Sequence changes in a minibinder against a PDZ domain-containing protein from Nannocystis

The target was a PDZ domain-containing protein from Nannocystis, and the binder was a minibinder of 64 residues.

Target sequence: MSARIILALSLLTACAEPNSGLDELRTRVAGLESQLKQAQVDIETLKGELEGARTLSKLLQDVGGAVTAETLRQPDPAMDLLDEPPETATEFSVARTLLAEDLLRQGRFVPAEKDGKLVGLKVFGIRNDSTLKAMGLKNGDVLLRVDGAPLESVESLPVILQALPQRDRISLDIERKTRPLTLTITVT

Starting design: SMSPEKRRARRAYGEARDDFLDNLEFVLMLISSGKIGEITMYDIEFLKDKLEESMAAHAAYQAA

Predicted structure:
Amino acid sequence: MSARIILALSLLTACAEPNSGLDELRTRVAGLESQLKQAQVDIETLKGELEGARTLSKLLQDVGGAVTAETLRQPDPAMDLLDEPPETATEFSVARTLLAEDLLRQGRFVPAEKDGKLVGLKVFGIRNDSTLKAMGLKNGDVLLRVDGAPLESVESLPVILQALPQRDRISLDIERKTRPLTLTITVT
Amino acid sequence: SMSPEKRRARRAYGEARDDFLDNLEFVLMLISSGKIGEITMYDIEFLKDKLEESMAAHAAYQAA
């Protein structure tokens, strides 16, 4: 509520009314102040939501433009024909102290379903300097099993990850670009 | 006739590009499924970082 509006209403009240009418007007003013405060909160919430949407829209436009320009500026037939199998490392070594980190915070894990049935957890948001990356995971991987045990729910993931530092070897069965792959991590 | 250094740079660019595109696909999936409110500023900054990495890897490939 603007101090100028409050001051103006207070002056009008002081000039206008008998004692009982003055009390009623003060009650009405308090109610209006409450409604204005709520409207201001609602407006700030909507502004925040709009700013987020504008930021995302601008990011998507900038990204879309950059991808398009990259594709058009330098078409590379070797890149278009580059479907040679990548050299895929499947054996990794990770320090036990790194596995004790909060691995759940190092990526975004979302349910991966086939025919409405959970088959694993798809992971995104892995940074290059993360322990998840050091374990051999890449963004887009679907984690199917840990040490042969299927992931039964998203809720089981924290318990499974917390147990990893206690093992000498970890086996991850994943799907990468529709291909099955097993990552073997030696804990050092 | 491509040098070993240029082949490594090409692979690095392809991997950085794929990494960026996979993370972009996730954000676009959230938008298309009506879950835009689950997208955070961290997700946006992460995408920016991955785009910059892809562009730098591309420049390194072209210079190699």
């Amino acid at each position: 509520m603007s101090a100028r509006i409050i001051l103006a209403l207070s002056l009008l009240t002081a000039c206008a009314e008998p004692n009982s009418g003055l009390d009623e007007l003060r009650t009405r003013v308090a109610g209006l102040e409450s409604q204005l405060k709520q409207a201001q909160v609602d407006i700030e919430t909507l502004k925040g939501e709009l700013e987020g949407a504008r930021t995302l829209s601008k990011l998507l436009q900038d990204v879309g433009g950059a991808v398009t320009a990259e594709t058009l500026r330098q078409p590379d037939p070797a890149m278009d024909l580059l479907d040679e199998p990548p050299e895929t490392a499947t054996e990794f070594s990770v320090a036990r102290t790194l596995l004790a980190e909060d691995l759940l915070r190092q990526g975004r894990f979302v349910p991966a379903e086939k025919d409405g049935k959970l088959v694993g957890l798809k992971v995104f948001g892995i940074r290059n300097d993360s322990t998840l990356k050091a374990m051999g995971l890449k963004n887009g991987d679907v984690l199917l099993r840990v040490d042969g045990a299927p992931l039964e729910s998203v809720e089981s993931l924290p318990v499974i990850l917390q147990a990893l530092p206690q093992r000498d070897r970890i086996s991850l069965d994943i799907e990468r670009k529709t291909r099955p792959l097993t990552l073997t991590i030696t804990v050092t | 006739s491509m040098s070993p250094e240029k082949r490594r740079a090409r692979r690095a660019y392809g991997e950085a590009r794929d990494d960026f595109l996979d993370n972009l696909e996730f954000v676009l999936m959230l938008i298309s499924s009506g879950k835009i409110g689950e997208i955070t500023m961290y997700d946006i900054e992460f995408l920016k970082d991955k785009l910059e990495e892809s562009m730098a890897a591309h420049a390194a490939y072209q210079a190699a």

Every structure, contact and binding outcome described here was computed by a structure prediction model, and none of it was measured in an assay.

Trial 1 tested a single mutation in the first helix of the binder, Gly14 to Asp. Predicted binding was unchanged, and the starting design remained the reference. Gly14 had made only slight contact with Met79 of the target, and Asp14 made no lasting contact at all. Nearby, binder Arg10 no longer lay against target Ala78, Tyr13 left Met79, and Arg11 lost its salt bridge with target Glu84. The new acid may have drawn on the neighboring arginines of the binder, since opposite charges attract, but the losses did not register in the outcome. This end of the helix therefore seemed to contribute little.

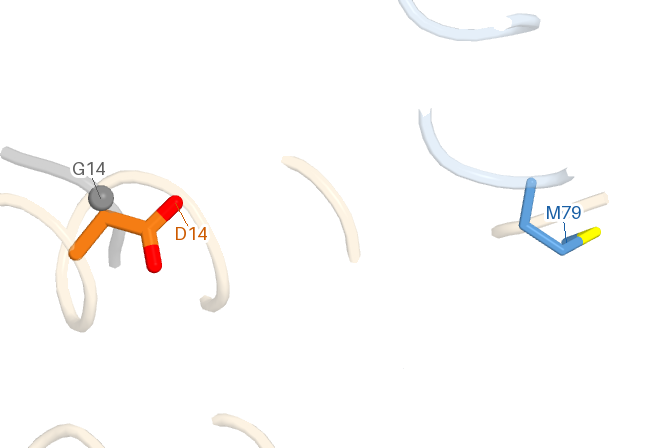
Close-up of Gly14 to Asp, with the old side chain in gray, the new one in orange and target residue Met79 in blue. In every panel, a dashed line is a polar contact in that particular model; only those that persist from model to model count as bonds in the text.

In trial 2, Glu53 to Ala was made in the second helix of the binder. Predicted binding was reduced, so the mutation was not kept. In the reference, Glu53 formed a hydrogen bond with Asn128, a polar residue in a loop of the target. Alanine has only a methyl group and cannot replace that bond, which is the likely reason for the loss. The model did not place the altered binder with confidence, so no new set of contacts could be compared with the old one.

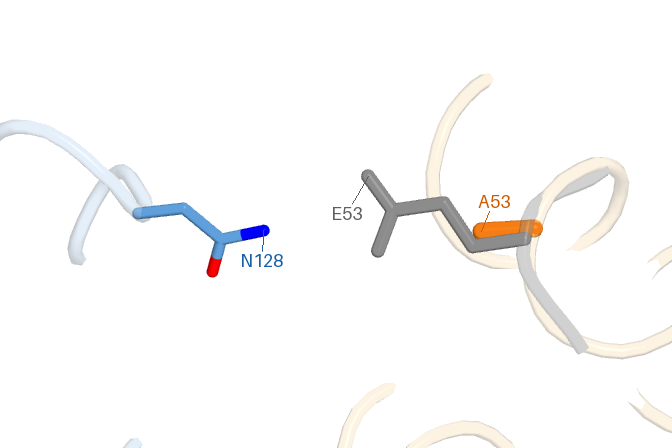
Close-up of Glu53 to Ala, with target residue Asn128.

Trial 3 changed Asp49 to Glu, also in the second helix. Predicted binding was unchanged, and the reference kept its aspartate. Asp49 formed a salt bridge with target Arg127, and Glu49 formed the same one. The two side chains carry the same charge and differ by one carbon in length, so the similar result is unsurprising. Elsewhere, binder Arg10 gained a hydrogen bond to the backbone of target Ala78, Arg11 gained a salt bridge with target Glu87, and Asp22 came to rest against target Gly140. None of these additions brought a predicted gain.

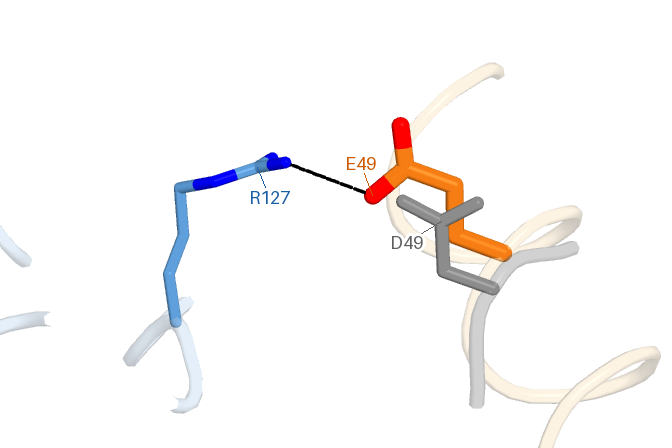
Close-up of Asp49 to Glu, with target residue Arg127.

Trial 4 combined three mutations: Leu28 to Tyr in the first helix, Ile39 to Lys in the loop between the helices, and Phe46 to Leu in the second helix. Together they reduced predicted binding, and none was carried forward. Leu28 had lain against target Leu60, and Tyr28 held no steady contact. Residue 39 exchanged a slight touch on target Leu56 for a slight touch on target Arg108, where a lysine would meet a like charge. Leu46 still reached Gly125 and Arg127 of the target but lost Ile126. Binder Asn23 also lost its hydrogen bond to the backbone of Gly125, and Phe26 lost Val110, while Ile44 gained Leu56. The trial cannot show which mutation did the harm.

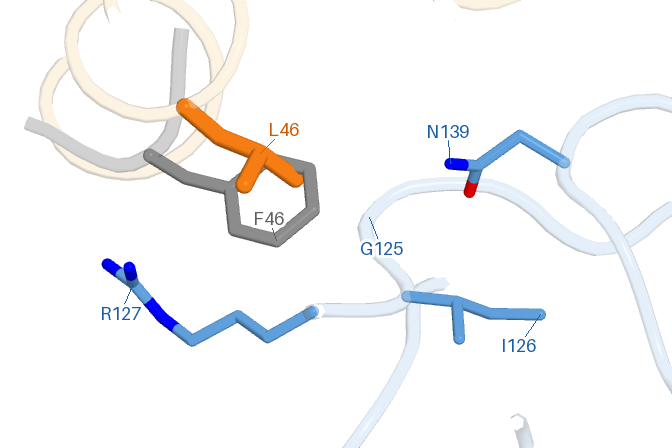
Close-up of Phe46 to Leu, with target residues Gly125, Ile126, Arg127 and Asn139.

Trial 5 returned to position 14 with Gly14 to Gln. Once more predicted binding was unchanged, and glycine stayed in the reference. The longer glutamine side chain did reach the target, lying against Met79 where glycine had made only slight contact. Binder Arg10 gained a hydrogen bond to the backbone of target Ala78, and the backbone of binder Glu38 gained one to Arg108. A polar side chain beside a largely nonpolar methionine probably adds little, which would fit the flat result. Neither a charged nor a neutral polar residue had made a difference here.

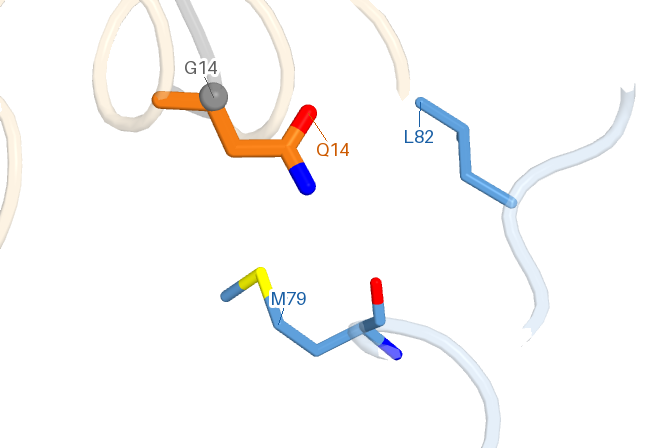
Close-up of Gly14 to Gln, with target residues Met79 and Leu82.

In trial 6, His58 to Tyr was made near the end of the second helix. Predicted binding was unchanged, and histidine was retained. His58 had formed a hydrogen bond with target Glu70 and rested against it, whereas Tyr58 made no steady contact with the target. Binder Arg11 also lost its salt bridge with Glu84, while Asp22 gained contact with Gly140. That the loss of the Glu70 contacts went unpunished suggests that they were worth little in the reference.

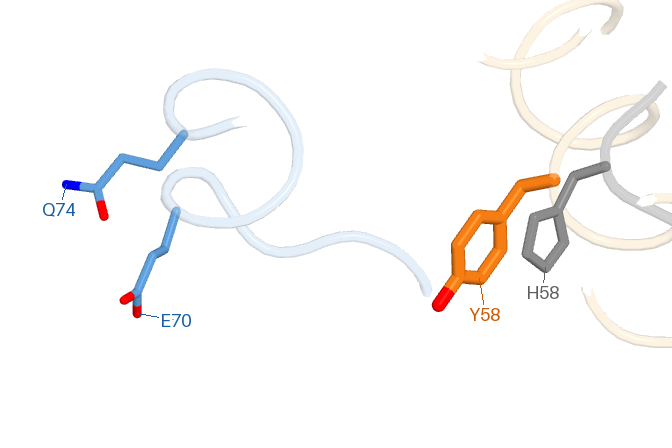
Close-up of His58 to Tyr, with target residues Glu70 and Gln74.

Trial 7 placed three mutations in the second helix: Phe46 to Trp, Asp49 to Trp and His58 to Tyr. Predicted binding was reduced, and the reference stood. Phe46 had covered Gly125, Ile126 and Arg127 of the target, and Asp49 had held its salt bridge with Arg127. Tryptophan carries no charge and could not maintain that salt bridge, a probable part of the cost. His58 to Tyr had been neutral by itself, so suspicion falls on the two tryptophans or on the combination. The predicted pose was too uncertain for the new contacts to be read.

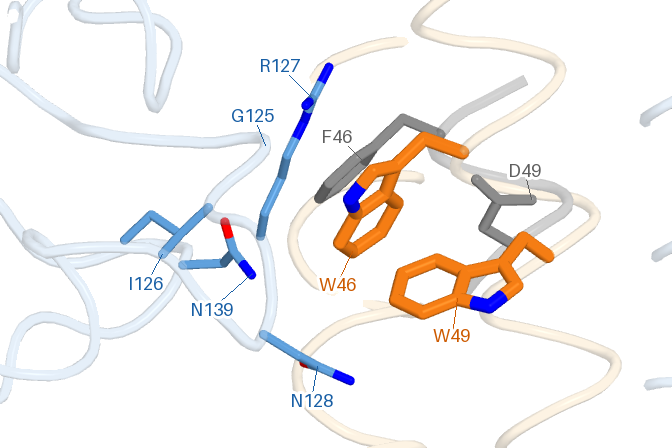
Close-up of Phe46 to Trp and Asp49 to Trp, with target residues Gly125, Ile126, Arg127, Asn128 and Asn139.

Trial 8 joined Asp18 to Ile in the first helix, Glu38 to Asp in the loop and Ile44 to Val in the second helix. The set reduced predicted binding and was dropped. In the reference, Asp18 formed a salt bridge with target Lys177, Glu38 touched Arg108 lightly, and Ile44 lay against Thr55 and Leu59 in a helix of the target. Isoleucine has no charge with which to hold Lys177, which may account for some of the loss. Valine is also smaller than isoleucine, but the three effects were not separated, and the model gave no reliable pose for the altered binder.

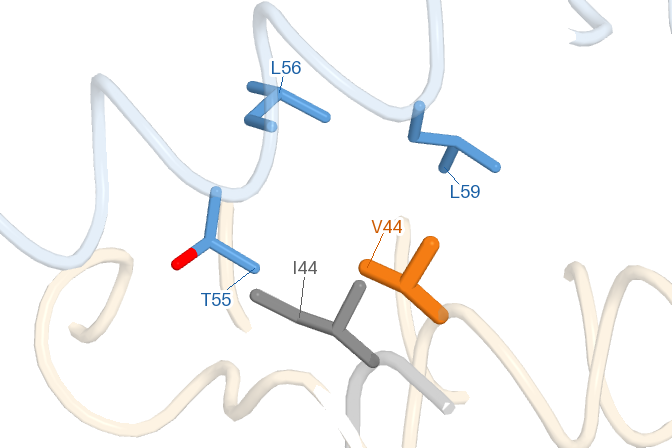
Close-up of Ile44 to Val, with target residues Thr55, Leu56 and Leu59.

Trial 9 changed Asp22 to Tyr in the first helix. Predicted binding was improved, and Tyr22 became part of the reference. Asp22 had only brushed Phe124 and Asn139 of the target, while Tyr22 lay against Asn139, Gly140 and Lys177. Binder Glu25 also gained a salt bridge with target Lys122. There were losses: Arg11 no longer paired with Glu84, Asn23 left Asn139, and the salt bridge between Asp49 and Arg127 disappeared. The larger aromatic side chain probably helped by covering more of the target surface than the short aspartate could.

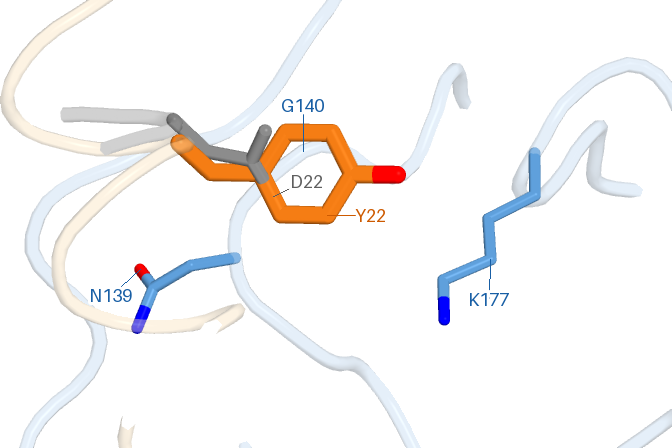
Close-up of Asp22 to Tyr, with target residues Asn139, Gly140 and Lys177.

In trial 10, Glu15 to Leu was made in the first helix of the new reference. Predicted binding was reduced, and glutamate was kept. Glu15 had formed a salt bridge with Lys138, in a loop of the target, and Leu15 made no steady contact. An uncharged leucine cannot pair with a lysine, which plausibly explains the result. Binder Asp19 and Asn23 both moved against Asn139, and Asp49 regained its salt bridge with Arg127, but these gains did not make up the difference.

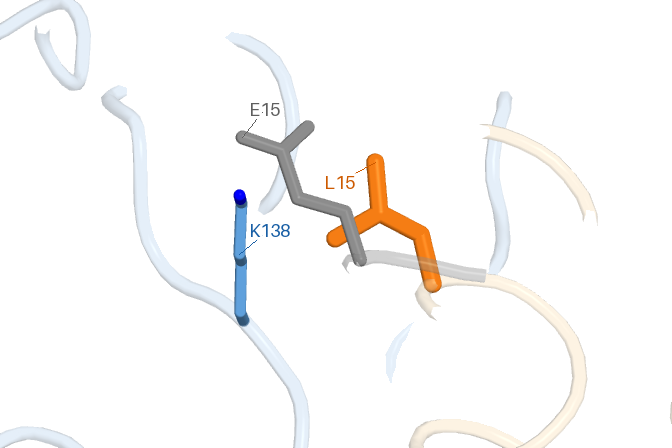
Close-up of Glu15 to Leu, with target residue Lys138.

Trial 11 changed Ile36 to Val in the loop between the binder's helices. It left predicted binding unchanged, and isoleucine stayed. Ile36 had rested against target Leu56, while the shorter Val36 only grazed Glu49. The binder as a whole shifted on the target, Asp49 regained its salt bridge with Arg127, and His58 lost contact with Arg73. Because several contacts moved at once, the neutral result may reflect gains and losses that balanced.

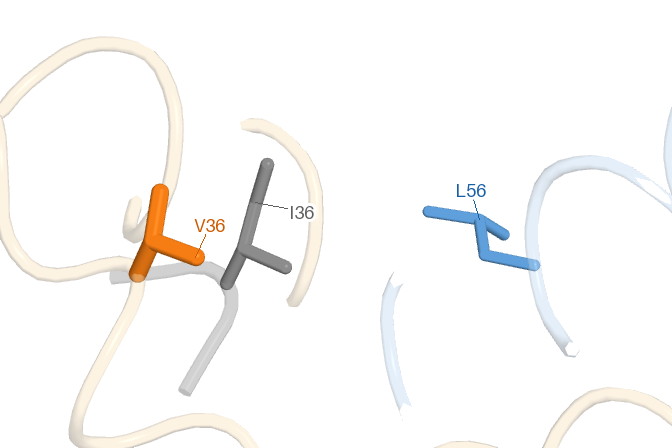
Close-up of Ile36 to Val, with target residue Leu56.

Trial 12 combined Asp19 to Ser in the first helix with Leu51 to Tyr and His58 to Tyr in the second. Predicted binding was reduced, and the reference did not change. Ser19 kept the hydrogen bond to target Asn139 that Asp19 had made. Tyr51 exchanged Ala66 for Leu59 and Val63 and added a hydrogen bond to the backbone of Asp62. Tyr58 lost the contact of His58 with Arg73. The pose shifted; binder Arg10 gained a salt bridge with Glu84, Tyr13 left Met79, and Tyr42 lost its hydrogen bond to Arg127. These contacts do not clearly account for the loss, and the trial does not assign it to any one mutation.

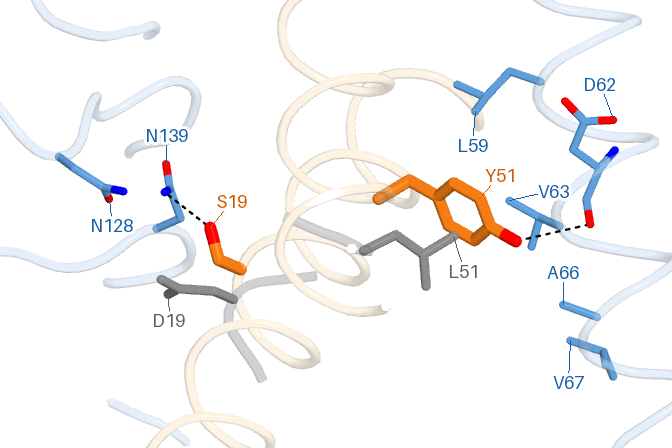
Close-up of Leu51 to Tyr and Asp19 to Ser, with target residues Leu59, Asp62, Val63, Ala66, Val67, Asn128 and Asn139.

Trial 13 brought together Phe26 to Trp in the first helix and Leu51 to Tyr and Ser54 to Lys in the second. Predicted binding was unchanged, and none of the three was adopted. Trp26 lay against Arg108 and Phe124 of the target, just as Phe26 had, so one aromatic residue stood in for another. Tyr51 again met Leu59 and Val63 in place of Ala66. Ser54 had only grazed Glu70, and Lys54 made no steady contact. The pose shifted, with Met41 reaching Gly52 while Glu25 lost its salt bridge with Lys122 and His58 lost Arg73. Leu51 to Tyr was thus tolerated in this company, though its own effect remained unknown.

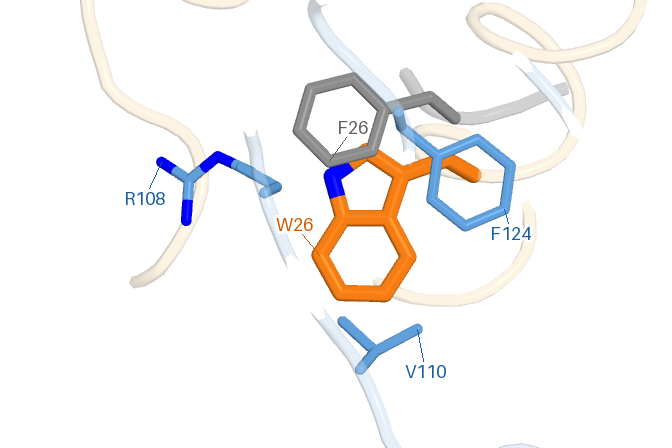
Close-up of Phe26 to Trp, with target residues Arg108, Val110 and Phe124.

Trial 14 tested Phe46 to Trp alone. Predicted binding was reduced, and phenylalanine was kept. On contacts alone this was unexpected: Trp46 still covered Gly125, Ile126 and Arg127, added Asn139, and formed hydrogen bonds to the backbone of Gly125 and Ile126. Elsewhere, Glu25 lost its salt bridge with Lys122, and Tyr42 exchanged a hydrogen bond with Arg127 for one to the backbone of Gly125. Tryptophan's greater bulk may have disturbed these neighbors, but the contacts do not settle the matter.

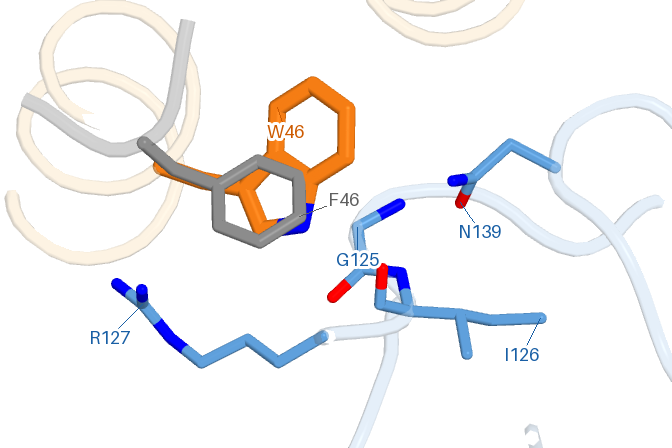
Close-up of Phe46 to Trp, with target residues Gly125, Ile126, Arg127 and Asn139.

Trial 15 made three mutations in the second helix: Leu47 to Phe, Leu51 to His and His58 to Trp. Predicted binding was improved, and all three joined Tyr22 in the reference. Phe47 reached Leu59, Asp62 and Val63 of the target, where Leu47 had met only Val63. His51 kept the contact with Ala66, and Trp58 kept the one with Arg73. The pose shifted, Glu25 came against Phe124, and Asp49 regained its salt bridge with Arg127, while Asn23 lost its hydrogen bond to the backbone of Gly125. The wider nonpolar contact of Phe47 is a reasonable candidate for the gain, but the mutations were never separated.

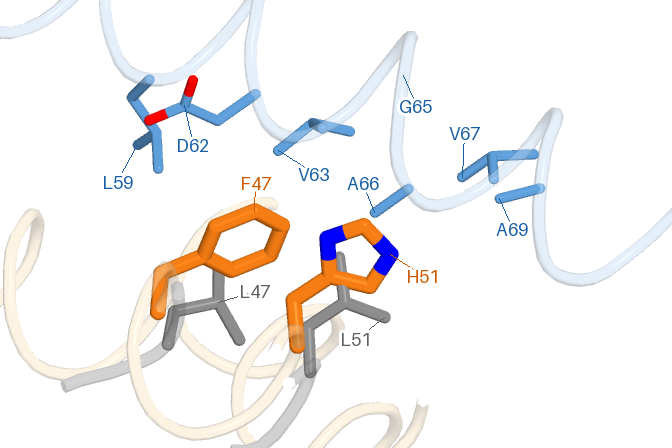
Close-up of Leu47 to Phe and Leu51 to His, with target residues Leu59, Asp62, Val63, Gly65, Ala66, Val67 and Ala69.

Trial 16 changed Tyr22 to Phe, which removes a single hydroxyl group. Predicted binding was greatly reduced, and tyrosine was kept. Both side chains lay against the same target residues, Phe124, Asn139 and Gly140. Binder Arg10 gained a salt bridge with Glu84, and Glu25 lost its contact with Phe124. The size of the drop suggests that the polar hydroxyl mattered, although no hydrogen bond from it was seen in the model, so the contacts leave the cause open.

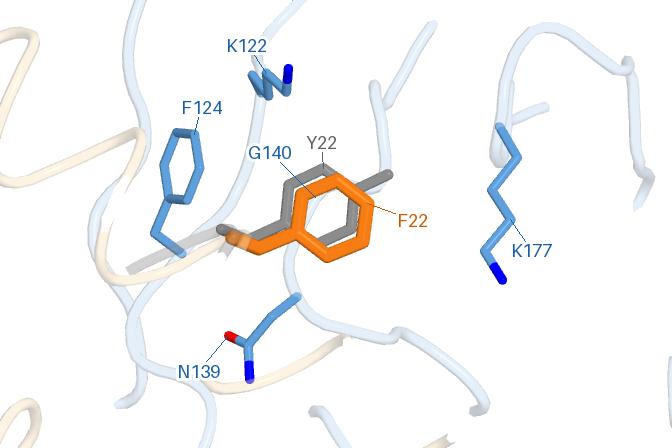
Close-up of Tyr22 to Phe, with target residues Lys122, Phe124, Asn139, Gly140 and Lys177.

Trial 17 changed Ser54 to Phe in the second helix. Predicted binding was improved, and Phe54 entered the reference. The new side chain itself did little at the interface: Ser54 had lightly touched Glu70 and Arg73, and Phe54 lightly touched Thr71. The larger changes came with a shift in pose. Binder Phe20 moved from Ala66 to Val63, Val27 met Leu56, and Ile36 met Ala53, while Tyr13 lost its hydrogen bond to Glu70 and Arg17 its contact with the same residue. The gain probably came from these added nonpolar contacts more than from Phe54 directly.

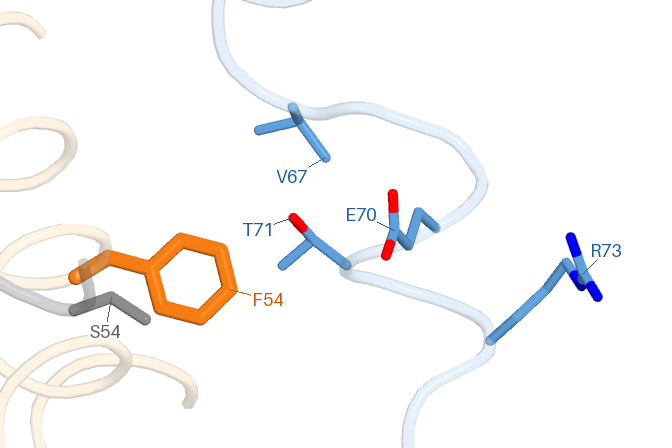
Close-up of Ser54 to Phe, with target residues Val67, Glu70, Thr71 and Arg73.

Trial 18 changed Tyr42 to Glu in the second helix. Predicted binding was greatly reduced, and tyrosine was retained. Both residues touched target Arg127 only lightly, and no other contact changed. An acid beside an arginine might have been expected to help, yet it did not. Loss of the aromatic ring may have mattered, but the contacts do not explain so large a drop.

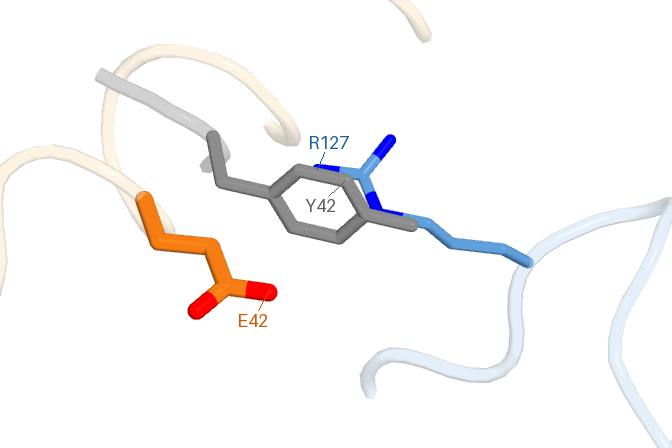
Close-up of Tyr42 to Glu, with target residue Arg127.

The best design was therefore the one reached in trial 17, which carried Asp22 to Tyr, Leu47 to Phe, Leu51 to His, Ser54 to Phe and His58 to Trp. Its predicted binding was greatly improved over the starting design.

Final design: SMSPEKRRARRAYGEARDDFLYNLEFVLMLISSGKIGEITMYDIEFFKDKHEEFMAAWAAYQAA

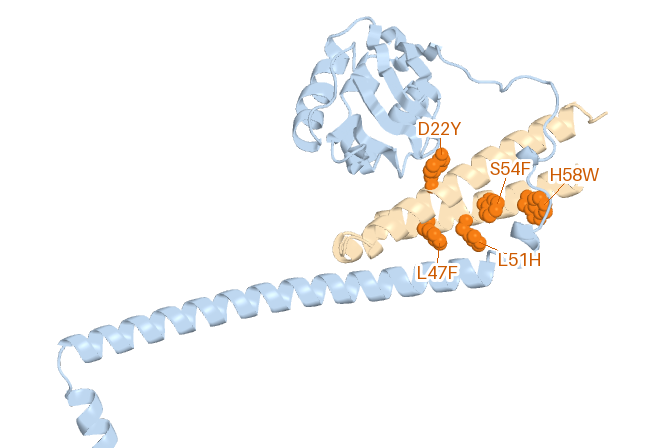
The whole final complex, with the target in pale blue, the binder in pale orange and the side chains that differ from the starting design shown as orange spheres.

Taken together, the predictions favored a binder that set nonpolar side chains against one part of this target and acids against another. The nonpolar part was the helical surface around Leu56, Leu59 and Val63, which in the final model was met by Phe20, Val27, Ile31, Ile36, Ile44 and Phe47 of the binder. Phenylalanine at position 47 belonged to an improved set but was not tested alone. Position 36 accepted valine as well as isoleucine.

The basic residues of the target called for acids. In the final model Asp18 paired with Lys177, Glu25 with Lys122, Asp43 with Arg108 and Asp49 with Arg127. At position 49 aspartate and glutamate served equally well, while tryptophan appeared only in a set that reduced predicted binding. Glutamate was also favored over leucine at position 15 and over alanine at position 53, each tested alone in an earlier reference.

Three aromatic positions were more exacting. Position 22 favored tyrosine over both aspartate and phenylalanine, so it appeared to need a ring and a hydroxyl together. Position 46 favored phenylalanine over tryptophan, and position 42 favored tyrosine over glutamate. Phenylalanine at position 54 helped, apparently through a change in pose. Position 14 was indifferent to the residues tried.

The predictions therefore advise against removing acids that face the target's lysines and arginines, against enlarging Phe46, and against altering Tyr22 or Tyr42 on the strength of contacts alone, since similar contacts there accompanied very different outcomes.